Engineer: The target is a mobilization protein from Klebsiella pneumoniae, and the site is awkward. Its helices offer a greasy surface, with Ile33, Leu34, Ile40, Met43 and Phe70, but charges crowd the edges: Arg25, Lys32 and Lys50 are basic, Glu63 and Asp66 acidic. A binder has to bury oil without stranding charge. These are the two chains.

Target sequence: KLKQLKARKQAIEAREKSKQKEQERKDDTRRKILLGSYLIKKMQSNEANKEKILAELNEYLTEDRDRELFNLKSN
Starting binder: GEVVFRIRPSRRARVRTEEELRRAREEAERELSLYMGFFRLALRLADEPLRVRGRMRERREGDTVIFYIDVWLEEP

Modelled complex:
């Protein structure tokens, strides 16, 4: 009985920790999405901003699969 | 799959000529493309297996055109 109670407590704690990690991951994903949306609005508001942001992405993005998302040339 | 995030931006433009309409449509298409690109990049960097979907609809009201952009993330 005592051994089963300790196992249950450990399982509950592991589940709670896993849920917290999942929420942190979801929050991180949402922050990235919202930042992208913000940048898009900034790019649409001014042609100079758009050119600058794309130039910065061209320098920042190293992987071809990411560069393709923005029609940038492969490295 | 289940939709976990959605945004529906709209764009309005006054268009008096077909050339102005074509330019406005191109700008709306570029905005959709940017949403697709940035959201896909964000999901890849976050290692999330979500899919990014997008579509656009166009409606003309007099000399104003409205583009309804619809972008969402869904579970596979």

Analyst: The binder lays one long helix and parts of its strands on that surface. Every structure and every effect on binding discussed here is computed from models; none is a measurement.

Engineer: Begin on the first strand, where the binder's Arg11 hydrogen-bonds to target Gln44. What does p.Arg11His do?

Analyst: It is predicted to be neutral, so the template stays as it is. His11 has no steady contact with the target, whereas Arg11 had its hydrogen bond. That bond probably contributes little in this model.

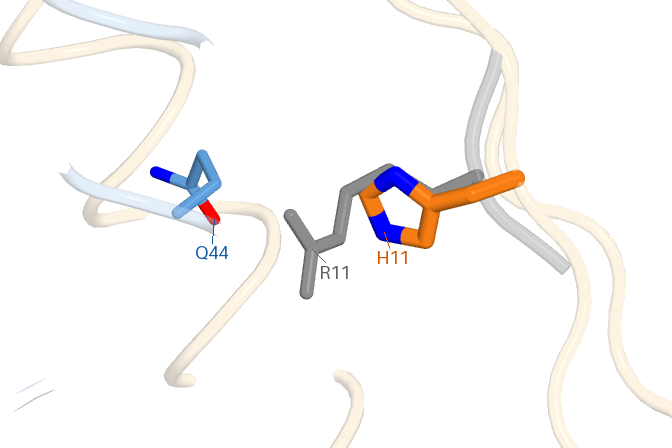
Close-up of p.Arg11His, with the old side chain gray, the new one orange and target Gln44 blue. These views use one predicted model apiece and draw its polar contacts as dashes; the discussion ignores those that don't recur across predictions.

Engineer: Next, the binder's helix. Phe39 packs against target Ile33. What about p.Phe39Val?

Analyst: This variant scores far below the template and is dropped. The model no longer places it reliably on the target, so there are no new contacts to read. Valine is much smaller than phenylalanine and lacks its ring, so lost hydrophobic bulk is a likely reason.

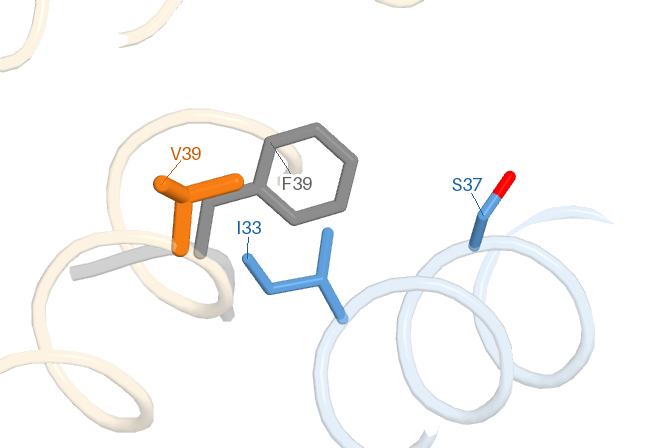
Close-up of p.Phe39Val with target Ile33 and Ser37.

Engineer: Glu31, also on the helix, packs on target Gln44. Does p.Glu31Asp, one carbon shorter with the same charge, matter?

Analyst: Predicted binding is far stronger, and the substitution enters the template. Asp31 forms a salt bridge with target Lys50, which Glu31 did not. The binder's Arg30 also no longer sits close to Lys50, a pairing of like charges. Better charge matching around that lysine may explain the gain.

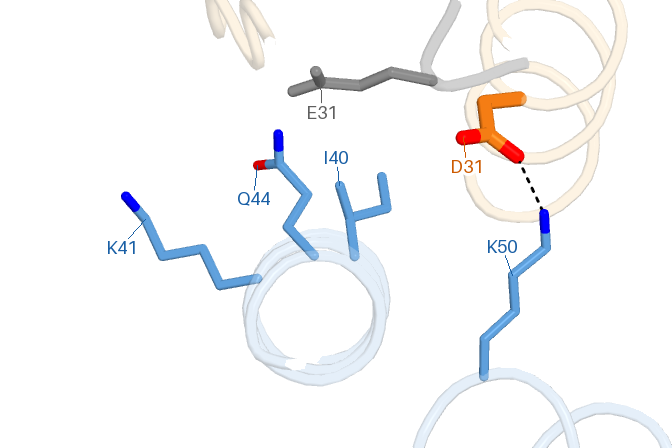
Close-up of p.Glu31Asp with target Ile40, Lys41, Gln44 and Lys50.

Engineer: Back on the first strand, Ser10 hydrogen-bonds to Gln44 through its backbone. Try p.Ser10Asn?

Analyst: No real change is predicted, and the template keeps Ser10. The backbone bond to Gln44 is present in both versions, which fits a side chain that has little to do with the contact.

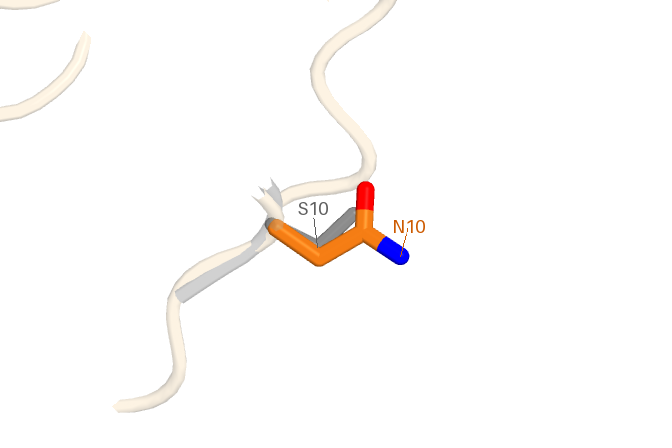
Close-up of p.Ser10Asn, where no target residue is close enough to be drawn.

Engineer: Now four at once: p.Tyr35Phe, p.Phe38Tyr, p.Leu41Ile and p.Glu48Asp. The first three are on the helix; Glu48 is in the loop after it, bonded to target Arg25 and Thr29.

Analyst: Together they are predicted to be strongly deleterious, and the template is unchanged. The model gives no dependable pose. In the template, Phe38 sits among Leu39, Ile40, Met43, Leu57 and Phe70, and Leu41 packs on Asp66 and Phe70. A tyrosine hydroxyl in that greasy pocket is one suspect, but the set cannot show which substitution does the harm.

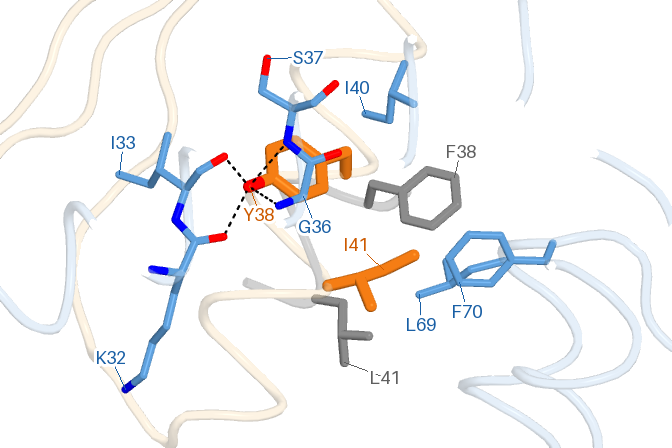
Close-up of p.Phe38Tyr and p.Leu41Ile with target Lys32, Ile33, Gly36, Ser37, Ile40, Leu69 and Phe70.

Engineer: Another set: p.Phe38Leu, p.Leu41Met, p.Glu48Leu and p.Leu73Asp. Leu73 is on the third strand, against target Ile33.

Analyst: This one also scores far below the template and is rejected, again without a trustworthy pose. Two of the changes look chemically costly: Glu48Leu removes the charge facing Arg25, and Leu73Asp puts a charge beside Ile33. Either could contribute, though neither is isolated.

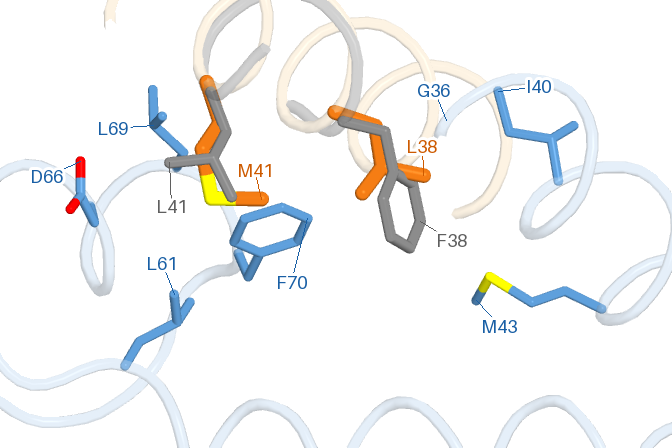
Close-up of p.Phe38Leu and p.Leu41Met, laid onto the earlier design's pose, with target Gly36, Ile40, Met43, Leu61, Asp66, Leu69 and Phe70.

Engineer: A single trim on the helix, then: p.Leu43Ala, where Leu43 packs on Ile33?

Analyst: It is predicted to bind more weakly, so Leu43 stays. Ala43 has no steady contact with the target. The neighboring Ala42 picks up a contact with Ile33, but that evidently does not make up for the loss, probably because alanine buries too little surface.

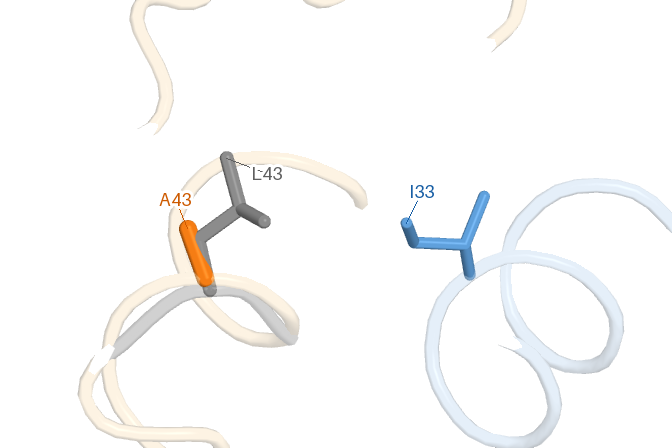
Close-up of p.Leu43Ala with target Ile33.

Engineer: And p.Leu73Ile, on the third strand, which only changes where the side chain branches?

Analyst: The variant scores above the template and replaces it. Both residues pack on Ile33, so the listed contacts do not explain the improvement; a better fit of shape is possible, but unproven.

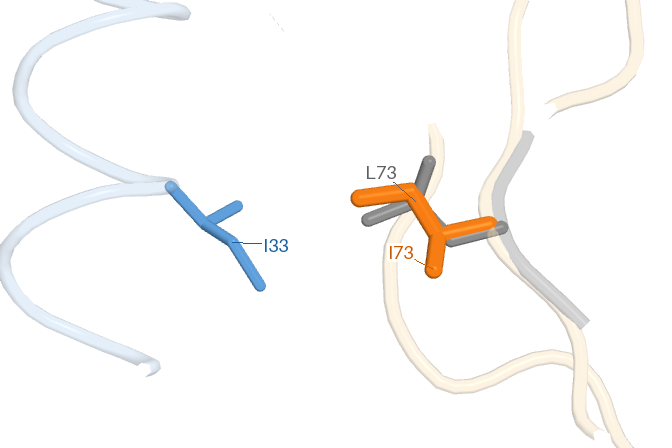
Close-up of p.Leu73Ile with target Ile33.

Engineer: From that template, consider p.Arg16Pro, p.Leu45Ala, p.Glu48Asp and p.Ile73Leu together. Arg16 is in a loop away from the target, and Leu45 packs on target Lys32.

Analyst: Predicted binding is far weaker, and the set is discarded. Ala45 still touches Lys32, and Asp48 keeps Thr29 but loses the salt bridge with Arg25. On the first strand, Ser10's backbone bond to Gln44 disappears too. The damage is spread out, and no single substitution can be blamed.

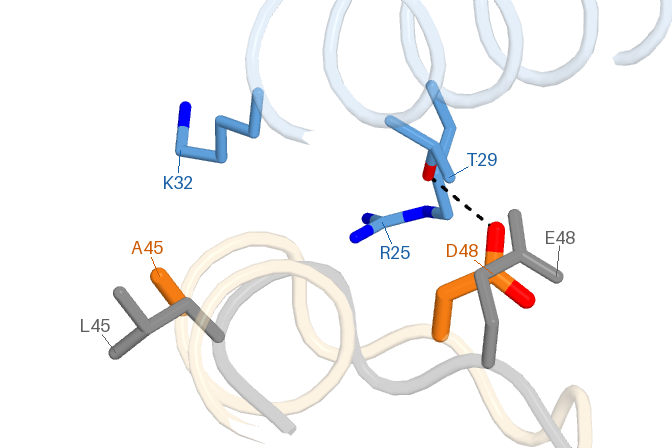
Close-up of p.Glu48Asp and p.Leu45Ala with target Arg25, Thr29 and Lys32.

Engineer: Arg44, on the helix, forms salt bridges with target Glu63 and Asp66, although target Arg65 is close by. Would p.Arg44His do?

Analyst: It is predicted to be strongly deleterious, and Arg44 remains. His44 only grazes Asp66, and both salt bridges are gone. Histidine is shorter and mostly uncharged near neutral pH, so it is a poor stand-in between two acids.

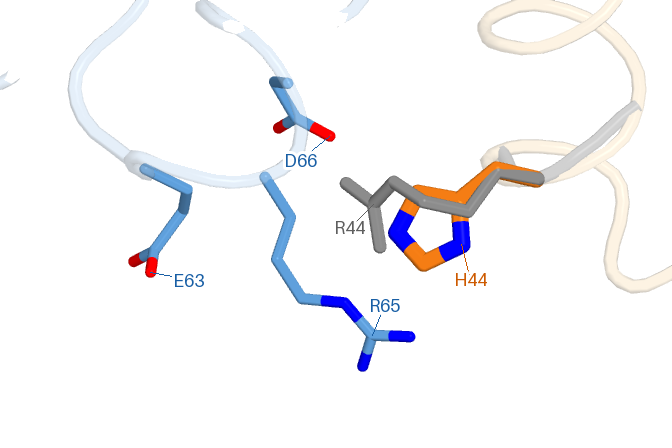
Close-up of p.Arg44His with target Glu63, Arg65 and Asp66.

Engineer: Gly37 is on the helix, lightly touching target Leu69 and Phe70. Could p.Gly37Met add useful grease?

Analyst: The variant scores far below the template, which keeps its glycine. No reliable pose results. The likeliest reading is size: methionine brings a long side chain to a place where glycine has none.

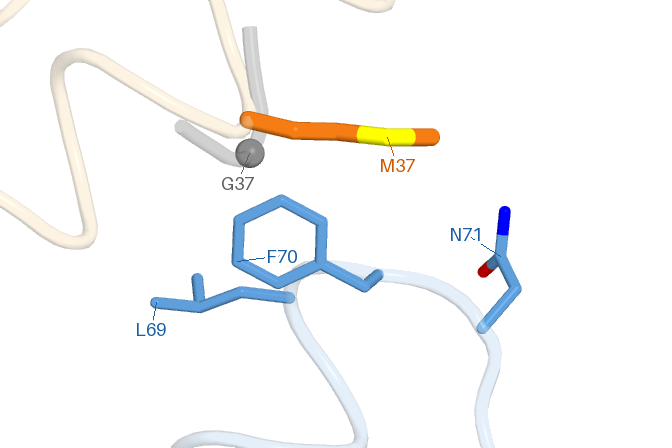
Close-up of p.Gly37Met with target Leu69, Phe70 and Asn71.

Engineer: Here is a mixed set: p.Pro9Leu and p.Arg11Ser on the first strand, p.Phe38Val on the helix, and p.Val71Ile on the third strand, away from the target.

Analyst: Predicted binding is stronger, and all four enter the template. Leu9 now packs on Gln44, where Pro9 had a backbone hydrogen bond. Val38 gives up Met43 and Leu57 but keeps Leu39, Ile40 and Phe70 and adds Gly36. Tyr35 also gains Gln44. A smaller side chain at 38 may let the helix settle differently, but the credit belongs to the set.

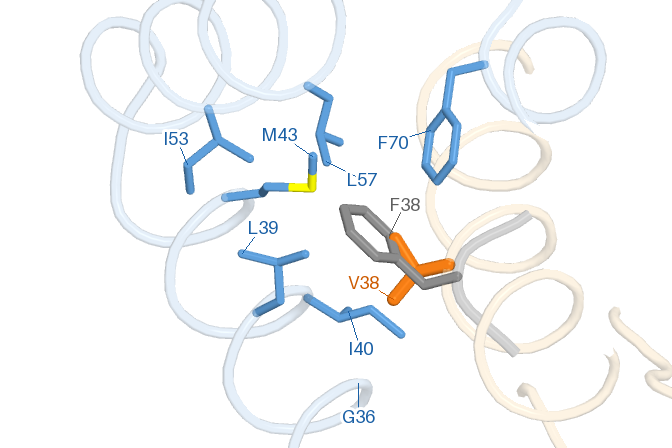
Close-up of p.Phe38Val with target Gly36, Leu39, Ile40, Met43, Ile53, Leu57 and Phe70.

Engineer: Does p.Glu48Asp look different on its own?

Analyst: Alone, it is predicted to be neutral, and the template keeps Glu48. Asp48 holds the salt bridge with Arg25 and the hydrogen bond to Thr29, so the acid seems to matter more than its length. In this template, at least, the shorter acid is harmless.

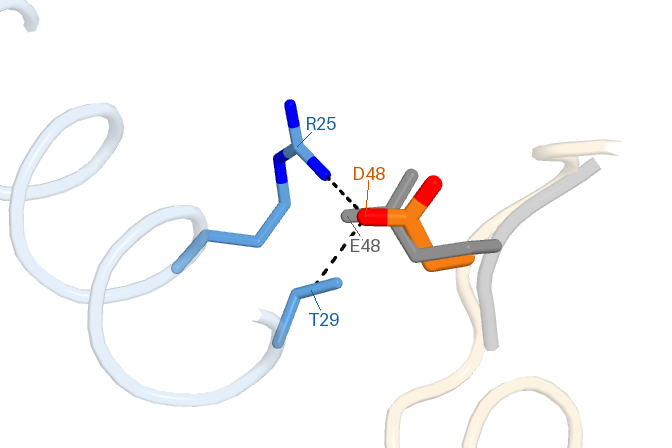
Close-up of p.Glu48Asp with target Arg25 and Thr29.

Engineer: Then p.Arg40Lys, p.Ala42Gly, p.Arg44Gln and p.Leu50Ile: three on the helix, with Leu50 in the loop beyond it.

Analyst: As a group they are predicted to bind far more weakly, so none is kept. Lys40 still packs on Leu69, but Gln44 loses the salt bridges to Glu63 and Asp66, and Gly42 hardly reaches Lys32. Losing the charge at 44 is a plausible main cause, in line with the histidine result, though the group does not prove it.

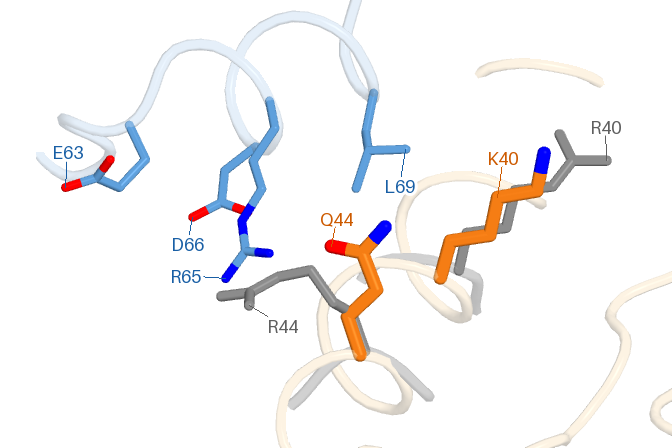
Close-up of p.Arg44Gln and p.Arg40Lys with target Glu63, Arg65, Asp66 and Leu69.

Engineer: Glu27, early in the helix, lies near target Glu47, so like charges face each other. Does p.Glu27Leu relieve that?

Analyst: It removes the clash of charges, yet the variant scores level with the template, which stays put. Leu27 makes no steady contact of its own. The repulsion was probably weak.

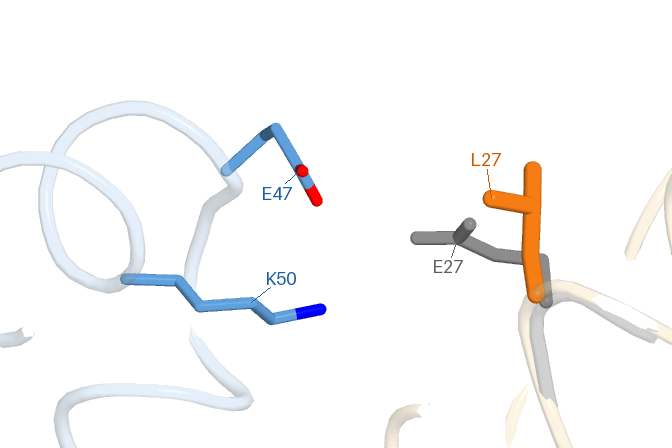
Close-up of p.Glu27Leu with target Glu47 and Lys50.

Engineer: Phe5, on the first strand, packs on target Ile33, Leu34 and Ser37. Is p.Phe5Trp an upgrade?

Analyst: Neutral, by prediction, and Phe5 is retained. Trp5 still packs on Ile33 and Leu34 and hydrogen-bonds to Ser37. Either large aromatic seems to serve here, and the added bond brings no visible gain.

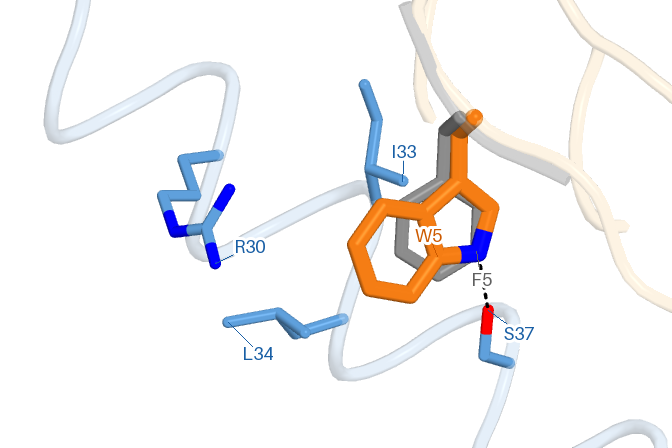
Close-up of p.Phe5Trp with target Arg30, Ile33, Leu34 and Ser37.

Engineer: One more set: p.Ser33Asp, p.Tyr35Lys, p.Leu43Ala and p.Leu50Lys.

Analyst: It is predicted to be deleterious, and the template stands. Lys35 keeps Tyr35's contacts with Ile40, Met43 and Gln44 and adds a hydrogen bond to Gln44. Ala43, however, again loses Ile33. Since that trim was harmful by itself, it may account for much of the drop, but the other three are not cleared.

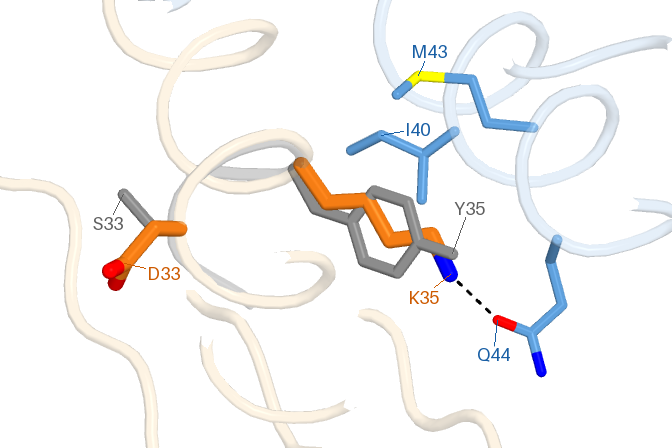
Close-up of p.Tyr35Lys and p.Ser33Asp with target Ile40, Met43 and Gln44.

Engineer: Finally, what if position 31 goes back, with p.Asp31Glu?

Analyst: No meaningful difference is predicted, and Asp31 stays. Glu31 barely reaches Lys50, so the salt bridge is lost at no clear cost. The large benefit of aspartate in the starting design therefore seems to depend on its surroundings, which have since changed.

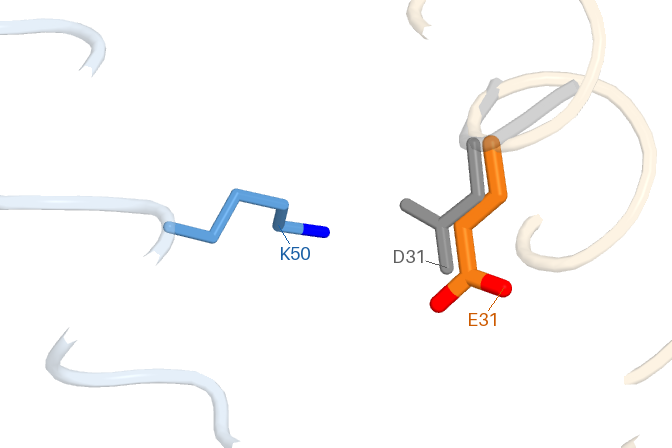
Close-up of p.Asp31Glu with target Lys50.

Engineer: So which design ends up best?

Analyst: The template carrying p.Glu31Asp, p.Leu73Ile, p.Pro9Leu, p.Arg11Ser, p.Phe38Val and p.Val71Ile. It scores far above the starting design, with a confidently modeled interface.

Final binder: GEVVFRIRLSSRARVRTEEELRRAREEAERDLSLYMGVFRLALRLADEPLRVRGRMRERREGDTVIFYIDIWIEEP

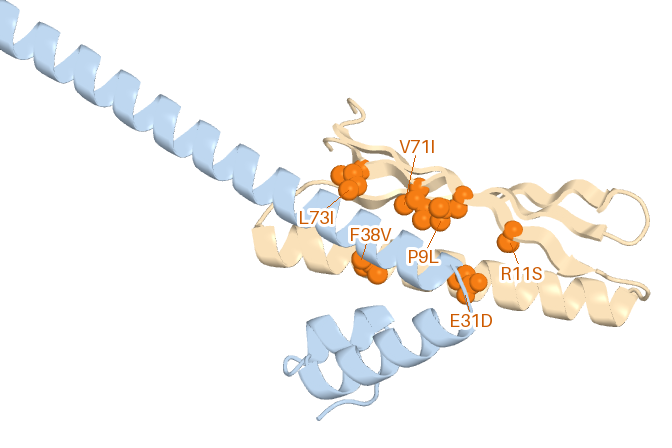
The whole final complex, target pale blue and binder pale orange, with the side chains that differ from the start as orange spheres.

Engineer: What does this target want from a binder?

Analyst: The predictions favor a helix with a hydrophobic face and well-placed charges. Phe39 needs its bulk, and Leu43 should stay larger than alanine to cover Ile33. Position 73, against the same isoleucine, favors isoleucine over leucine. Position 38 accepts valine as part of a successful set; tyrosine and leucine there appear only in failed sets, so they remain unresolved.

Among the charges, Arg44 matters most: it answers Glu63 and Asp66, and histidine is a poor substitute. An acid at 48 suits Arg25, and glutamate or aspartate will do. An acid at 31 can pair with Lys50, though its value varies with context. Position 5 takes phenylalanine or tryptophan.

What to avoid is bulk at Gly37, trimming at 39 or 43, and loss of the positive charge at 44. Positions 10 and 27 tolerate the changes tried, so they are poor places to look for large gains.